The target is a TetR family transcriptional regulator from Nocardia.

Target sequence: MTGTETLSTELTAAERRAALRRLVVIFGLMNKMIELSAAGAPRQLAEHAAAARDLVGELVTDIARLP

Starting antibody Fv, numbered sequentially along each chain: VH: QVQLQQSGTELMRPGASVKISCKAFGYTFTKYPINWMKQRPGQGLDWIGYIYPKVGFATNNRKFKGKATLTVDRSSSTAYMELSSLTSEDSAVYYCAREANYDFIFEYWGQGTLVTVSA VL: DIVLTQSPTYLAVSLGQRATISCRASESVYFDGEDHLHWYQQKPGQPPKLLIYRASNLQSGIPARFSGSGSRTDFTLTINPVETDDVATYYCQQSNPISSTFGSGTKLEIK

Predicted starting complex, target first:
């Protein structure tokens, strides 16, 4: 994308707000993963890691406007 | 279209626990957070917390930590709230609500579940 | 936490007149070009119904006689003209990315 393309390719304020909310959830999942690692709970750790990865993937897709 | 259907009235005794449900229809359940609100008779609304069904991540208002536990069953598109160690202060109508788009704007509400705690 | 104080607590208005309901936030609710203050109507035995989102945006299906204004800490819901269907309690609500709070409520009655 060049700097000369229309504003229609930029995130709206509503889209930025929704993205920020998902980043808050991802951060919460990561903090929980740290706790689960310290507690020696590998199955729960793996579940949280997969959830965080999936949510990051959706966020990237939405921000980059990928199909 | 989008609809949230809550479980029915609960008559409870002090010290018990109750689990109320919120079944979602008309949208992809895992896409949006479900929030819970408390309303005592004749009073305003208290935000309890939310759960994001895709990942099962939940967080509560500090006021309800240890009181309310939020869970989901993705296979049945149902959110749950469990209230523990019930007292008369827990007597209220409880609502679930779906956010419009990750923004705490509550566009869709369940019909409410009355919980009454009496000795 | 952000406290939302509504005034008046009770409001009696004649049919066809203007009703004005205030919501004051203990801290600014402005972020990234938007005021994150929303308005709900609640009738007895019913859940709240969204009227206005982000201070001034009218929700789909809500009559144009409802409007919202204000910014930062001071917000107003206006109903003009008031109709019998508007007898209800009105709540403001603020949100940030991690939490939300509701106002104390304003009960509207017809004189």
């Amino acid at each position: 994308m060049t700097g000369t393309e229309t504003l229609s390719t930029e995130l709206t304020a509503a889209e930025r707000r929704a993205a920020l909310r998902r980043l808050v959830v991802i951060f919460g999942l990561m903090n929980k993963m740290i706790e689960l690692s310290a507690a020696g709970a590998p199955r729960q750790l793996a579940e949280h890691a997969a959830a965080a990865r999936d949510l990051v993937g959706e966020l990237v897709t939405d921000i980059a406007r990928l199909p | 279209q989008v609809q949230l259907q809550q479980s029915g009235t609960e008559l409870m005794r002090p010290g018990a626990s109750v689990k109320i449900s919120c079944k979602a229809f008309g949208y992809t359940f895992t896409k949006y957070p479900i929030n819970w609100m408390k309303q005592r008779p004749g009073q305003g609304l208290d935000w309890i917390g939310y759960i994001y069904p895709k990942v099962g991540f939940a967080t509560n208002n500090r006021k309800f930590k240890g009181k309310a536990t939020l869970t989901v069953d993705r296979s049945s598109s149902t959110a749950y709230m469990e209230l523990s160690s019930l007292t008369s202060e827990d007597s209220a109508v409880y609502y679930c609500a779906r956010e419009a788009n990750y923004d705490f704007i509550f566009e869709y509400w369940g019909q409410g579940t009355l919980v009454t705690v009496s000795a | 936490d952000i406290v939302l104080t509504q005034s008046p607590t009770y409001l009696a208005v004649s049919l066809g007149q203007r009703a004005t309901i205030s919501c004051r936030a203990s801290e600014s609710v402005y972020f990234d070009g938007e005021d994150h203050l929303h308005w709900y109507q609640q009738k007895p035995g019913q859940p709240p119904k969204l009227l206005i989102y982000r201070a001034s945006n009218l929700q789909s299906g809500i009559p144009a006689r409802f409007s919202g204004s204000g910014s930062r800490t001071d917000f107003t819901l206006t109903i003009n003209p008031v109709e019998t269907d508007d007898v209800a309690t009105y709540y403001c609500q603020q949100s940030n990315p991690i939490s939300s709070t509701f106002g104390s409520g304003t009960k509207l009655e017809i004189k």

All structures and binding outcomes here are computer predictions, not measurements.

Problem: Should we avoid swapping heavy-chain F to E at position 104 together with light-chain H to Q at position 36? The phenylalanine rests against target R21, the histidine against target R17.

Solution: Yes, predicted binding drops, and the starting design stays. The variant cannot be placed reliably on the target, so there are no contacts to explain why.

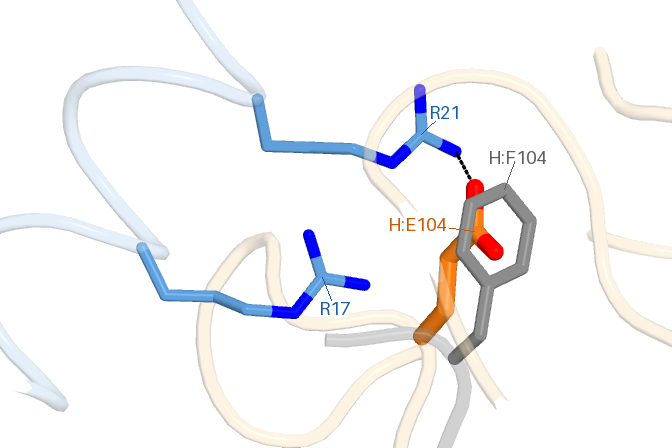
Heavy-chain F to E at position 104 beside target R17 and R21, with the old side chain gray, the new one orange and target residues blue. Throughout, dashed lines are the polar contacts of just the one model drawn; the text counts only contacts that most of the models share.

Problem: Would heavy-chain Y to W at position 102 disrupt binding? This CDR-H3 tyrosine lies against target A18, R21 and R22.

Solution: No, it enhances predicted binding, making this the best design so far. Tryptophan keeps those contacts and adds target V25 and L55, probably because its larger ring reaches their hydrophobic side chains.

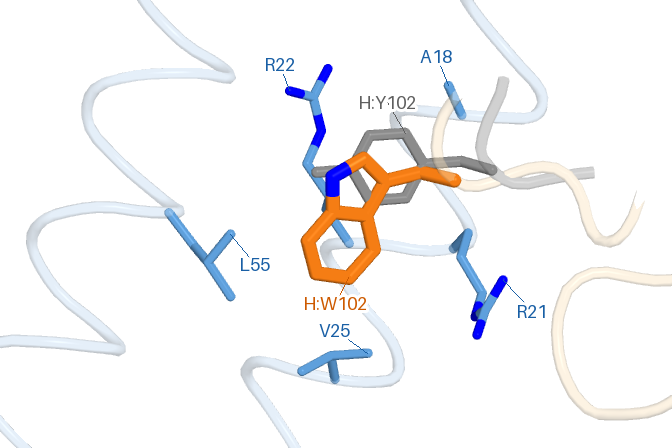
Heavy-chain Y to W at position 102, with target A18, R21, R22, V25 and L55.

Problem: In CDR-H2, heavy-chain K54 forms a salt bridge with target D54. True or false: swapping K to S at position 54 would beat the best design so far?

Solution: False, it is predicted to underperform and is set aside. Serine makes no lasting contact. Light-chain contacts also rearrange, so the missing bridge may not be the cause.

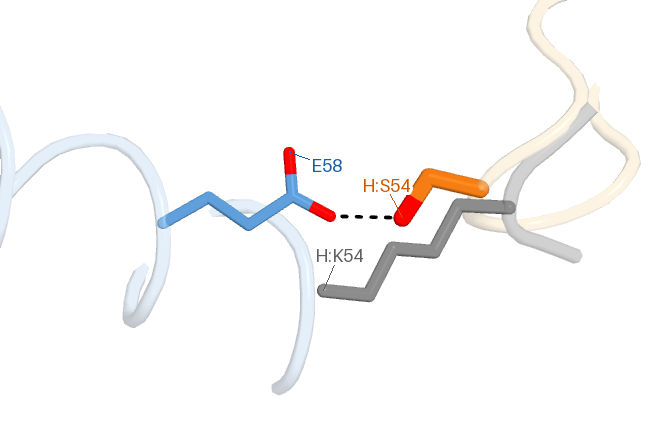
Heavy-chain K to S at position 54, with target E58 and the old binder overlaid on the new pose.

Problem: Should we avoid pairing heavy-chain D to S at position 103 with light-chain N to L at position 96? The old residues only graze target R21 and R17, respectively.

Solution: Yes, modelled binding drops, and the pair is discarded. Neither replacement holds a contact. Losing polar groups near arginines may hurt here, but this round cannot separate the swaps.

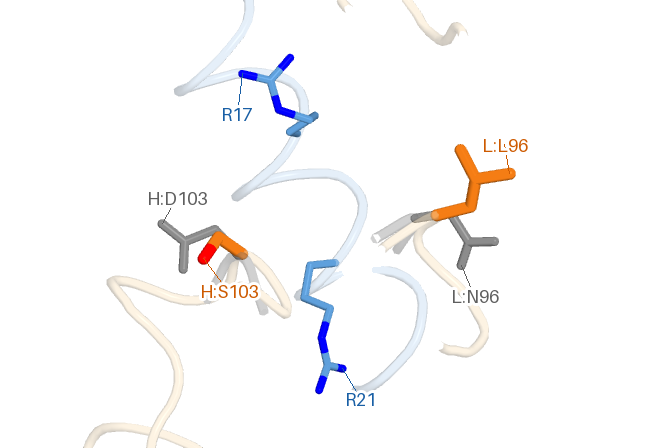
Heavy-chain D to S at position 103 and light-chain N to L at position 96, with target R17 and R21.

Problem: Would binding suffer from combining heavy-chain P to L at position 33, heavy-chain F to E at position 104 and light-chain H to Q at position 36? The proline brushes target R21, the phenylalanine leans on it, and the histidine hydrogen-bonds to target R17.

Solution: No, predicted binding improves, and all three swaps carry forward. Heavy-chain E104 forms salt bridges with target R17 and R21, heavy-chain L33 settles against R21, and light-chain Q36 only skims R17. Charge pairing plus closer packing plausibly explains the gain. Two of these swaps lost in the first round, so their value may depend on heavy-chain L33, W102 or both.

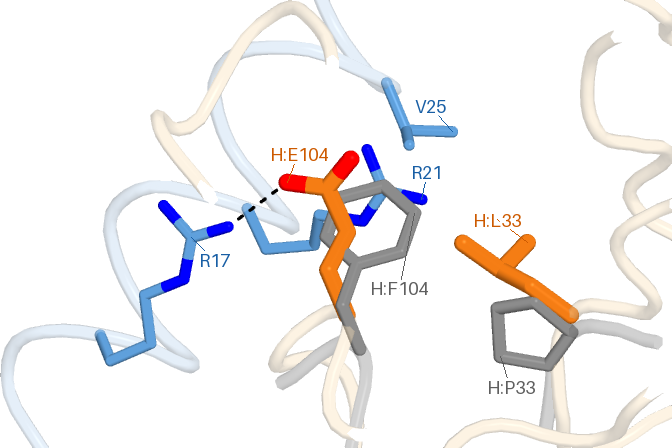
Heavy-chain F to E at position 104 and P to L at position 33, with target R17, R21 and V25.

Problem: Light-chain D32 contacts target R16, R17 and L20, with a backbone hydrogen bond to R16 and a salt bridge to R17. True or false: D to M at position 32 would outperform the best design so far?

Solution: False, the predictions roughly tie, so aspartate stays. Methionine loses target R17 but keeps the other contacts, including the backbone bond, suggesting that this salt bridge is dispensable.

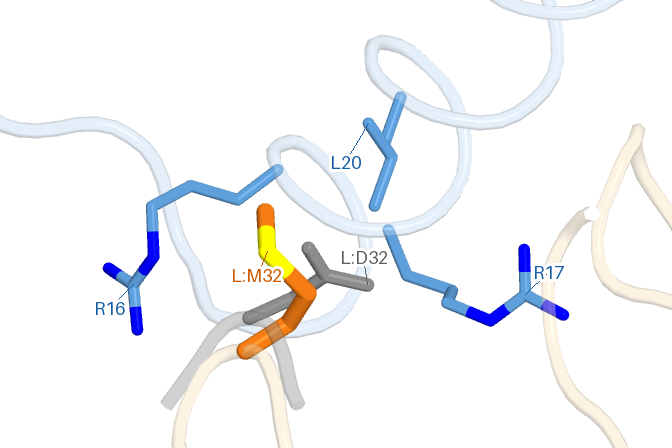
Light-chain D to M at position 32, with target R16, R17 and L20.

Problem: Should heavy-chain L to Y at position 33 plus light-chain D to G at position 32 be avoided? The leucine touches target R21, while the aspartate meets target R16, R17 and L20.

Solution: Yes, computed binding drops sharply, and neither is kept. No reliable bound arrangement emerges. Tyrosine might crowd the site, or glycine might loosen its loop and give up useful packing.

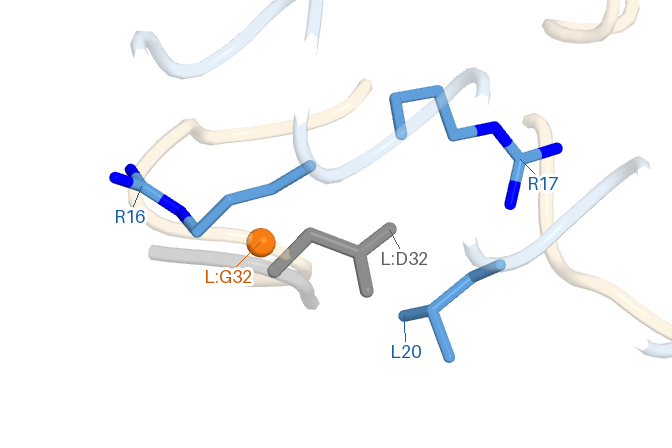
Light-chain D to G at position 32, overlaid on the earlier design's pose, with target R16, R17 and L20.

Problem: Would heavy-chain N to L at position 101 and W to E at position 102 disrupt binding? The asparagine grazes target A18 and R22, and the tryptophan spans target A18, R21, R22, V25 and L55.

Solution: Yes, predicted binding is badly disrupted, and the pair is dropped. The variant's placement is uncertain. Losing the broad aromatic surface is a likely cause, though the leucine may contribute.

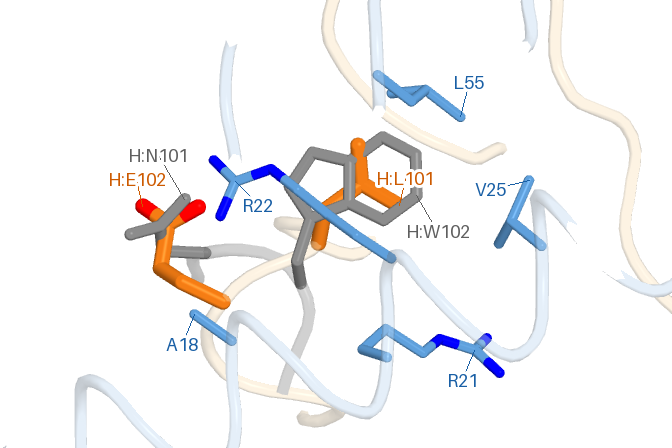
Heavy-chain W to E at position 102 and N to L at position 101, with target A18, R21, R22, V25 and L55.

Problem: Heavy-chain E99 forms a salt bridge with target R21, while light-chain I98 has no consistent partner. True or false: heavy-chain E to D at position 99 with light-chain I to L at position 98 would beat the best design so far?

Solution: False, the variant is expected to bind less well and is left behind. The leucine just reaches target V24, and the aspartate loses the bridge. The shorter acid probably cannot span the gap, although neither swap is tested alone.

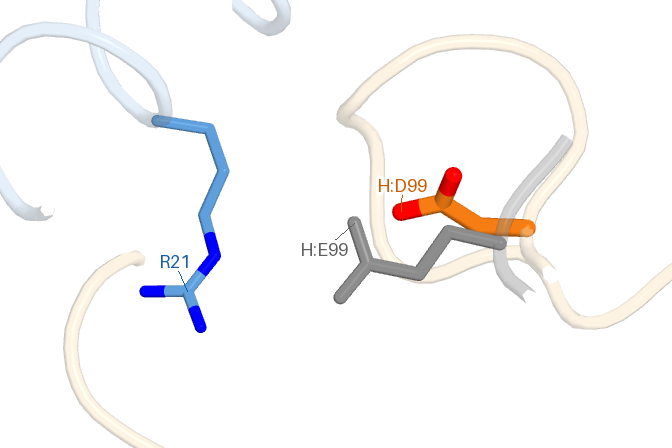
Heavy-chain E to D at position 99, with target R21.

Problem: Should we avoid heavy-chain Y to R at position 50? This CDR-H2 tyrosine sits against target R21 and V25.

Solution: Yes, predicted binding falls steeply, so tyrosine stays. There is no dependable pose to inspect, but arginine would likely repel target R21 and suit nonpolar V25 poorly.

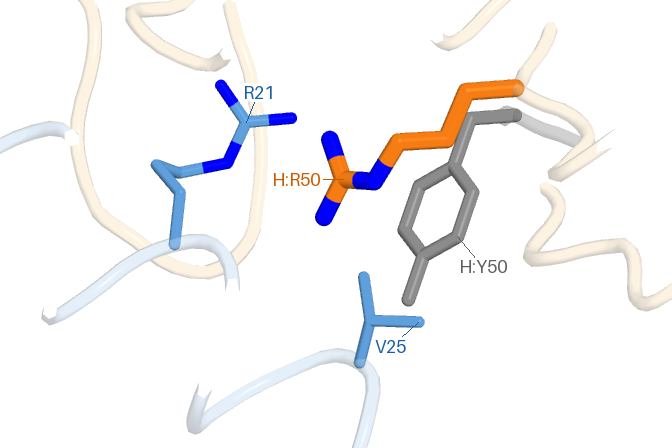
Heavy-chain Y to R at position 50, with target R21 and V25.

Problem: Would light-chain D to E at position 32 and E to R at position 34 disrupt binding? In CDR-L1, the aspartate contacts target R16, R17 and L20, and the glutamate touches target A13.

Solution: No, modelled binding looks undisturbed, though without a gain the swaps are not adopted. Both replacements preserve the old contacts. The new arginine lies near the like charge of target R16, suggesting that this region is forgiving.

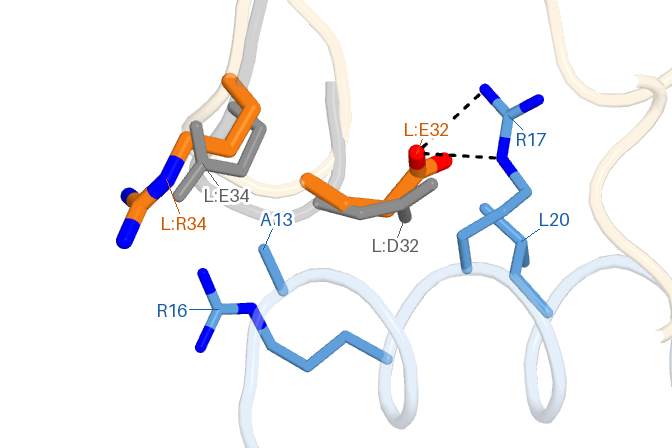
Light-chain D to E at position 32 and E to R at position 34, with target A13, R16, R17 and L20.

Problem: Heavy-chain F57, in CDR-H2, covers target G28, L29 and K32. True or false: F to I at position 57 would outperform the best design so far?

Solution: False, it is predicted to do far worse, and phenylalanine remains. Isoleucine loses target K32, and heavy-chain Y52 shifts from target L29 to V25. A flat ring probably fits over the helix at glycine better than a branched side chain does.

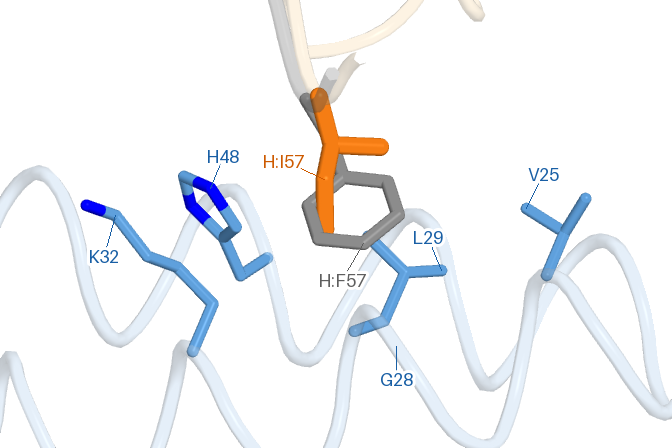
Heavy-chain F to I at position 57, with target V25, G28, L29, K32 and H48.

Problem: Should we avoid reverting heavy-chain W to Y at position 102 and E to F at position 104? The tryptophan covers target A18, R21, R22, V25 and L55, and the glutamate bridges target R17 and R21.

Solution: Yes, computed binding drops a long way, so neither reversion is kept. Tyrosine misses target V25, while phenylalanine touches R21 but cannot form salt bridges. Both losses plausibly matter.

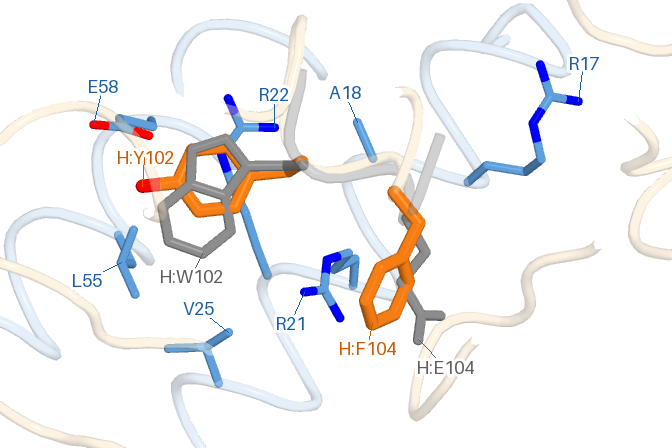
Heavy-chain W to Y at position 102 and E to F at position 104, with target residues including R17, R21, V25 and L55.

Problem: Would heavy-chain K to S at position 54 with light-chain N to L at position 96 disrupt binding? The lysine pairs with target D54, and the asparagine now makes a backbone hydrogen bond to target R17.

Solution: No, predicted binding improves, and both carry forward. Serine only brushes target A51, as leucine does R17, which hardly explains the gain. The interface may settle differently, since heavy-chain Y52, heavy-chain E99 and light-chain F31 gain packing against target V25, R21 and R17, respectively. Each swap appeared in an earlier losing round, so context seems to matter.

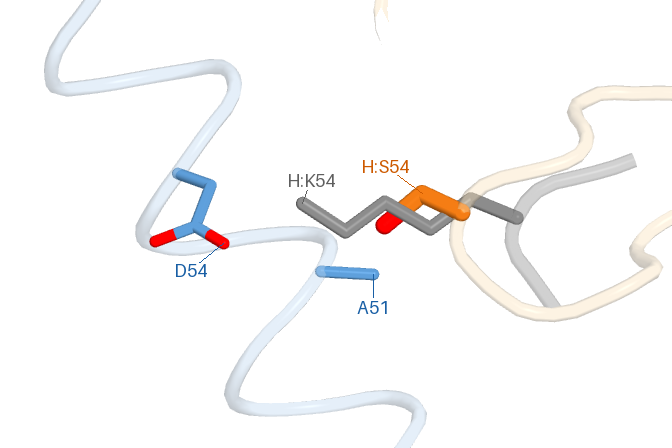
Heavy-chain K to S at position 54, with target A51 and D54.

Problem: True or false: heavy-chain S to K at position 54, W to D at position 102 and D to E at position 103 would together beat the best design so far? The serine grazes target A51, the tryptophan covers the patch around target R21 and V25, and the aspartate skims target R17 and R21.

Solution: False, predicted binding is far weaker, and the swaps are discarded. Heavy-chain D102 retains only target A18. Heavy-chain E103 gains a salt bridge to target R17, but neighbouring E104 loses its own. The added acid apparently cannot replace the ring's packing, though no swap is isolated.

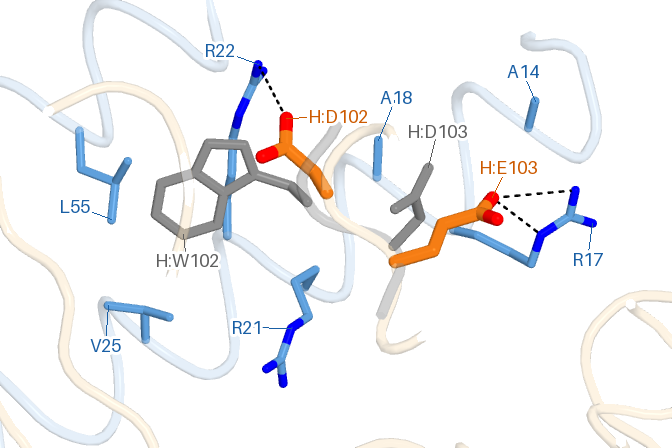
Heavy-chain W to D at position 102 and D to E at position 103, with target residues including R17, A18, R21 and V25.

The overall best design comes from round fourteen and is predicted to bind far better than the start, with a confidently modelled interface. Its heavy-chain swaps are P to L at position 33, K to S at position 54, Y to W at position 102 and F to E at position 104. Its light-chain swaps are H to Q at position 36 and N to L at position 96.

Final design: VH: QVQLQQSGTELMRPGASVKISCKAFGYTFTKYLINWMKQRPGQGLDWIGYIYPSVGFATNNRKFKGKATLTVDRSSSTAYMELSSLTSEDSAVYYCAREANWDEIFEYWGQGTLVTVSA VL: DIVLTQSPTYLAVSLGQRATISCRASESVYFDGEDQLHWYQQKPGQPPKLLIYRASNLQSGIPARFSGSGSRTDFTLTINPVETDDVATYYCQQSLPISSTFGSGTKLEIK

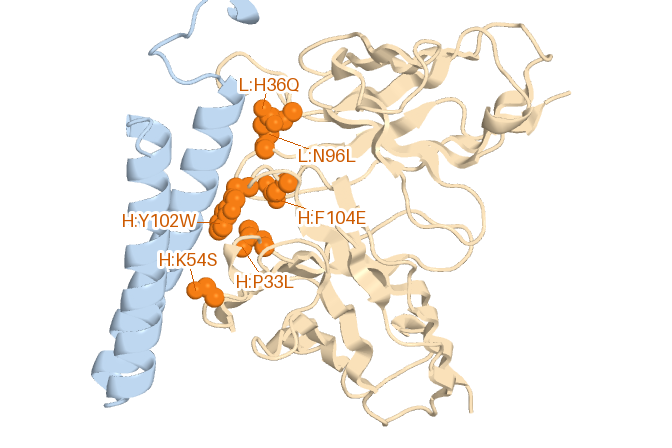
The final complex, with the target pale blue, the binder pale orange and side chains that differ from the start as orange spheres.

For this target, the predictions favor aromatic rings on the helical surface and long acids beside its arginines. Heavy-chain W102 spans target A18, R21, R22, V25 and L55, heavy-chain Y50 and Y52 meet target V25, and heavy-chain F57 covers target G28, L29 and K32. Heavy-chain E99 and E104 pair with target R21, with heavy-chain L33 packed alongside, and E104 also reaches target R17. Light-chain F31, S95 and P97 gather around that same R17, while light-chain positions 32 and 34 tolerate some changes of charge.

The predictions argue against arginine at heavy-chain position 50 and isoleucine at 57. Less directly, combined swaps warn against an acid at heavy-chain position 102, a shorter acid at 99, and tyrosine at 33 paired with glycine at light-chain position 32.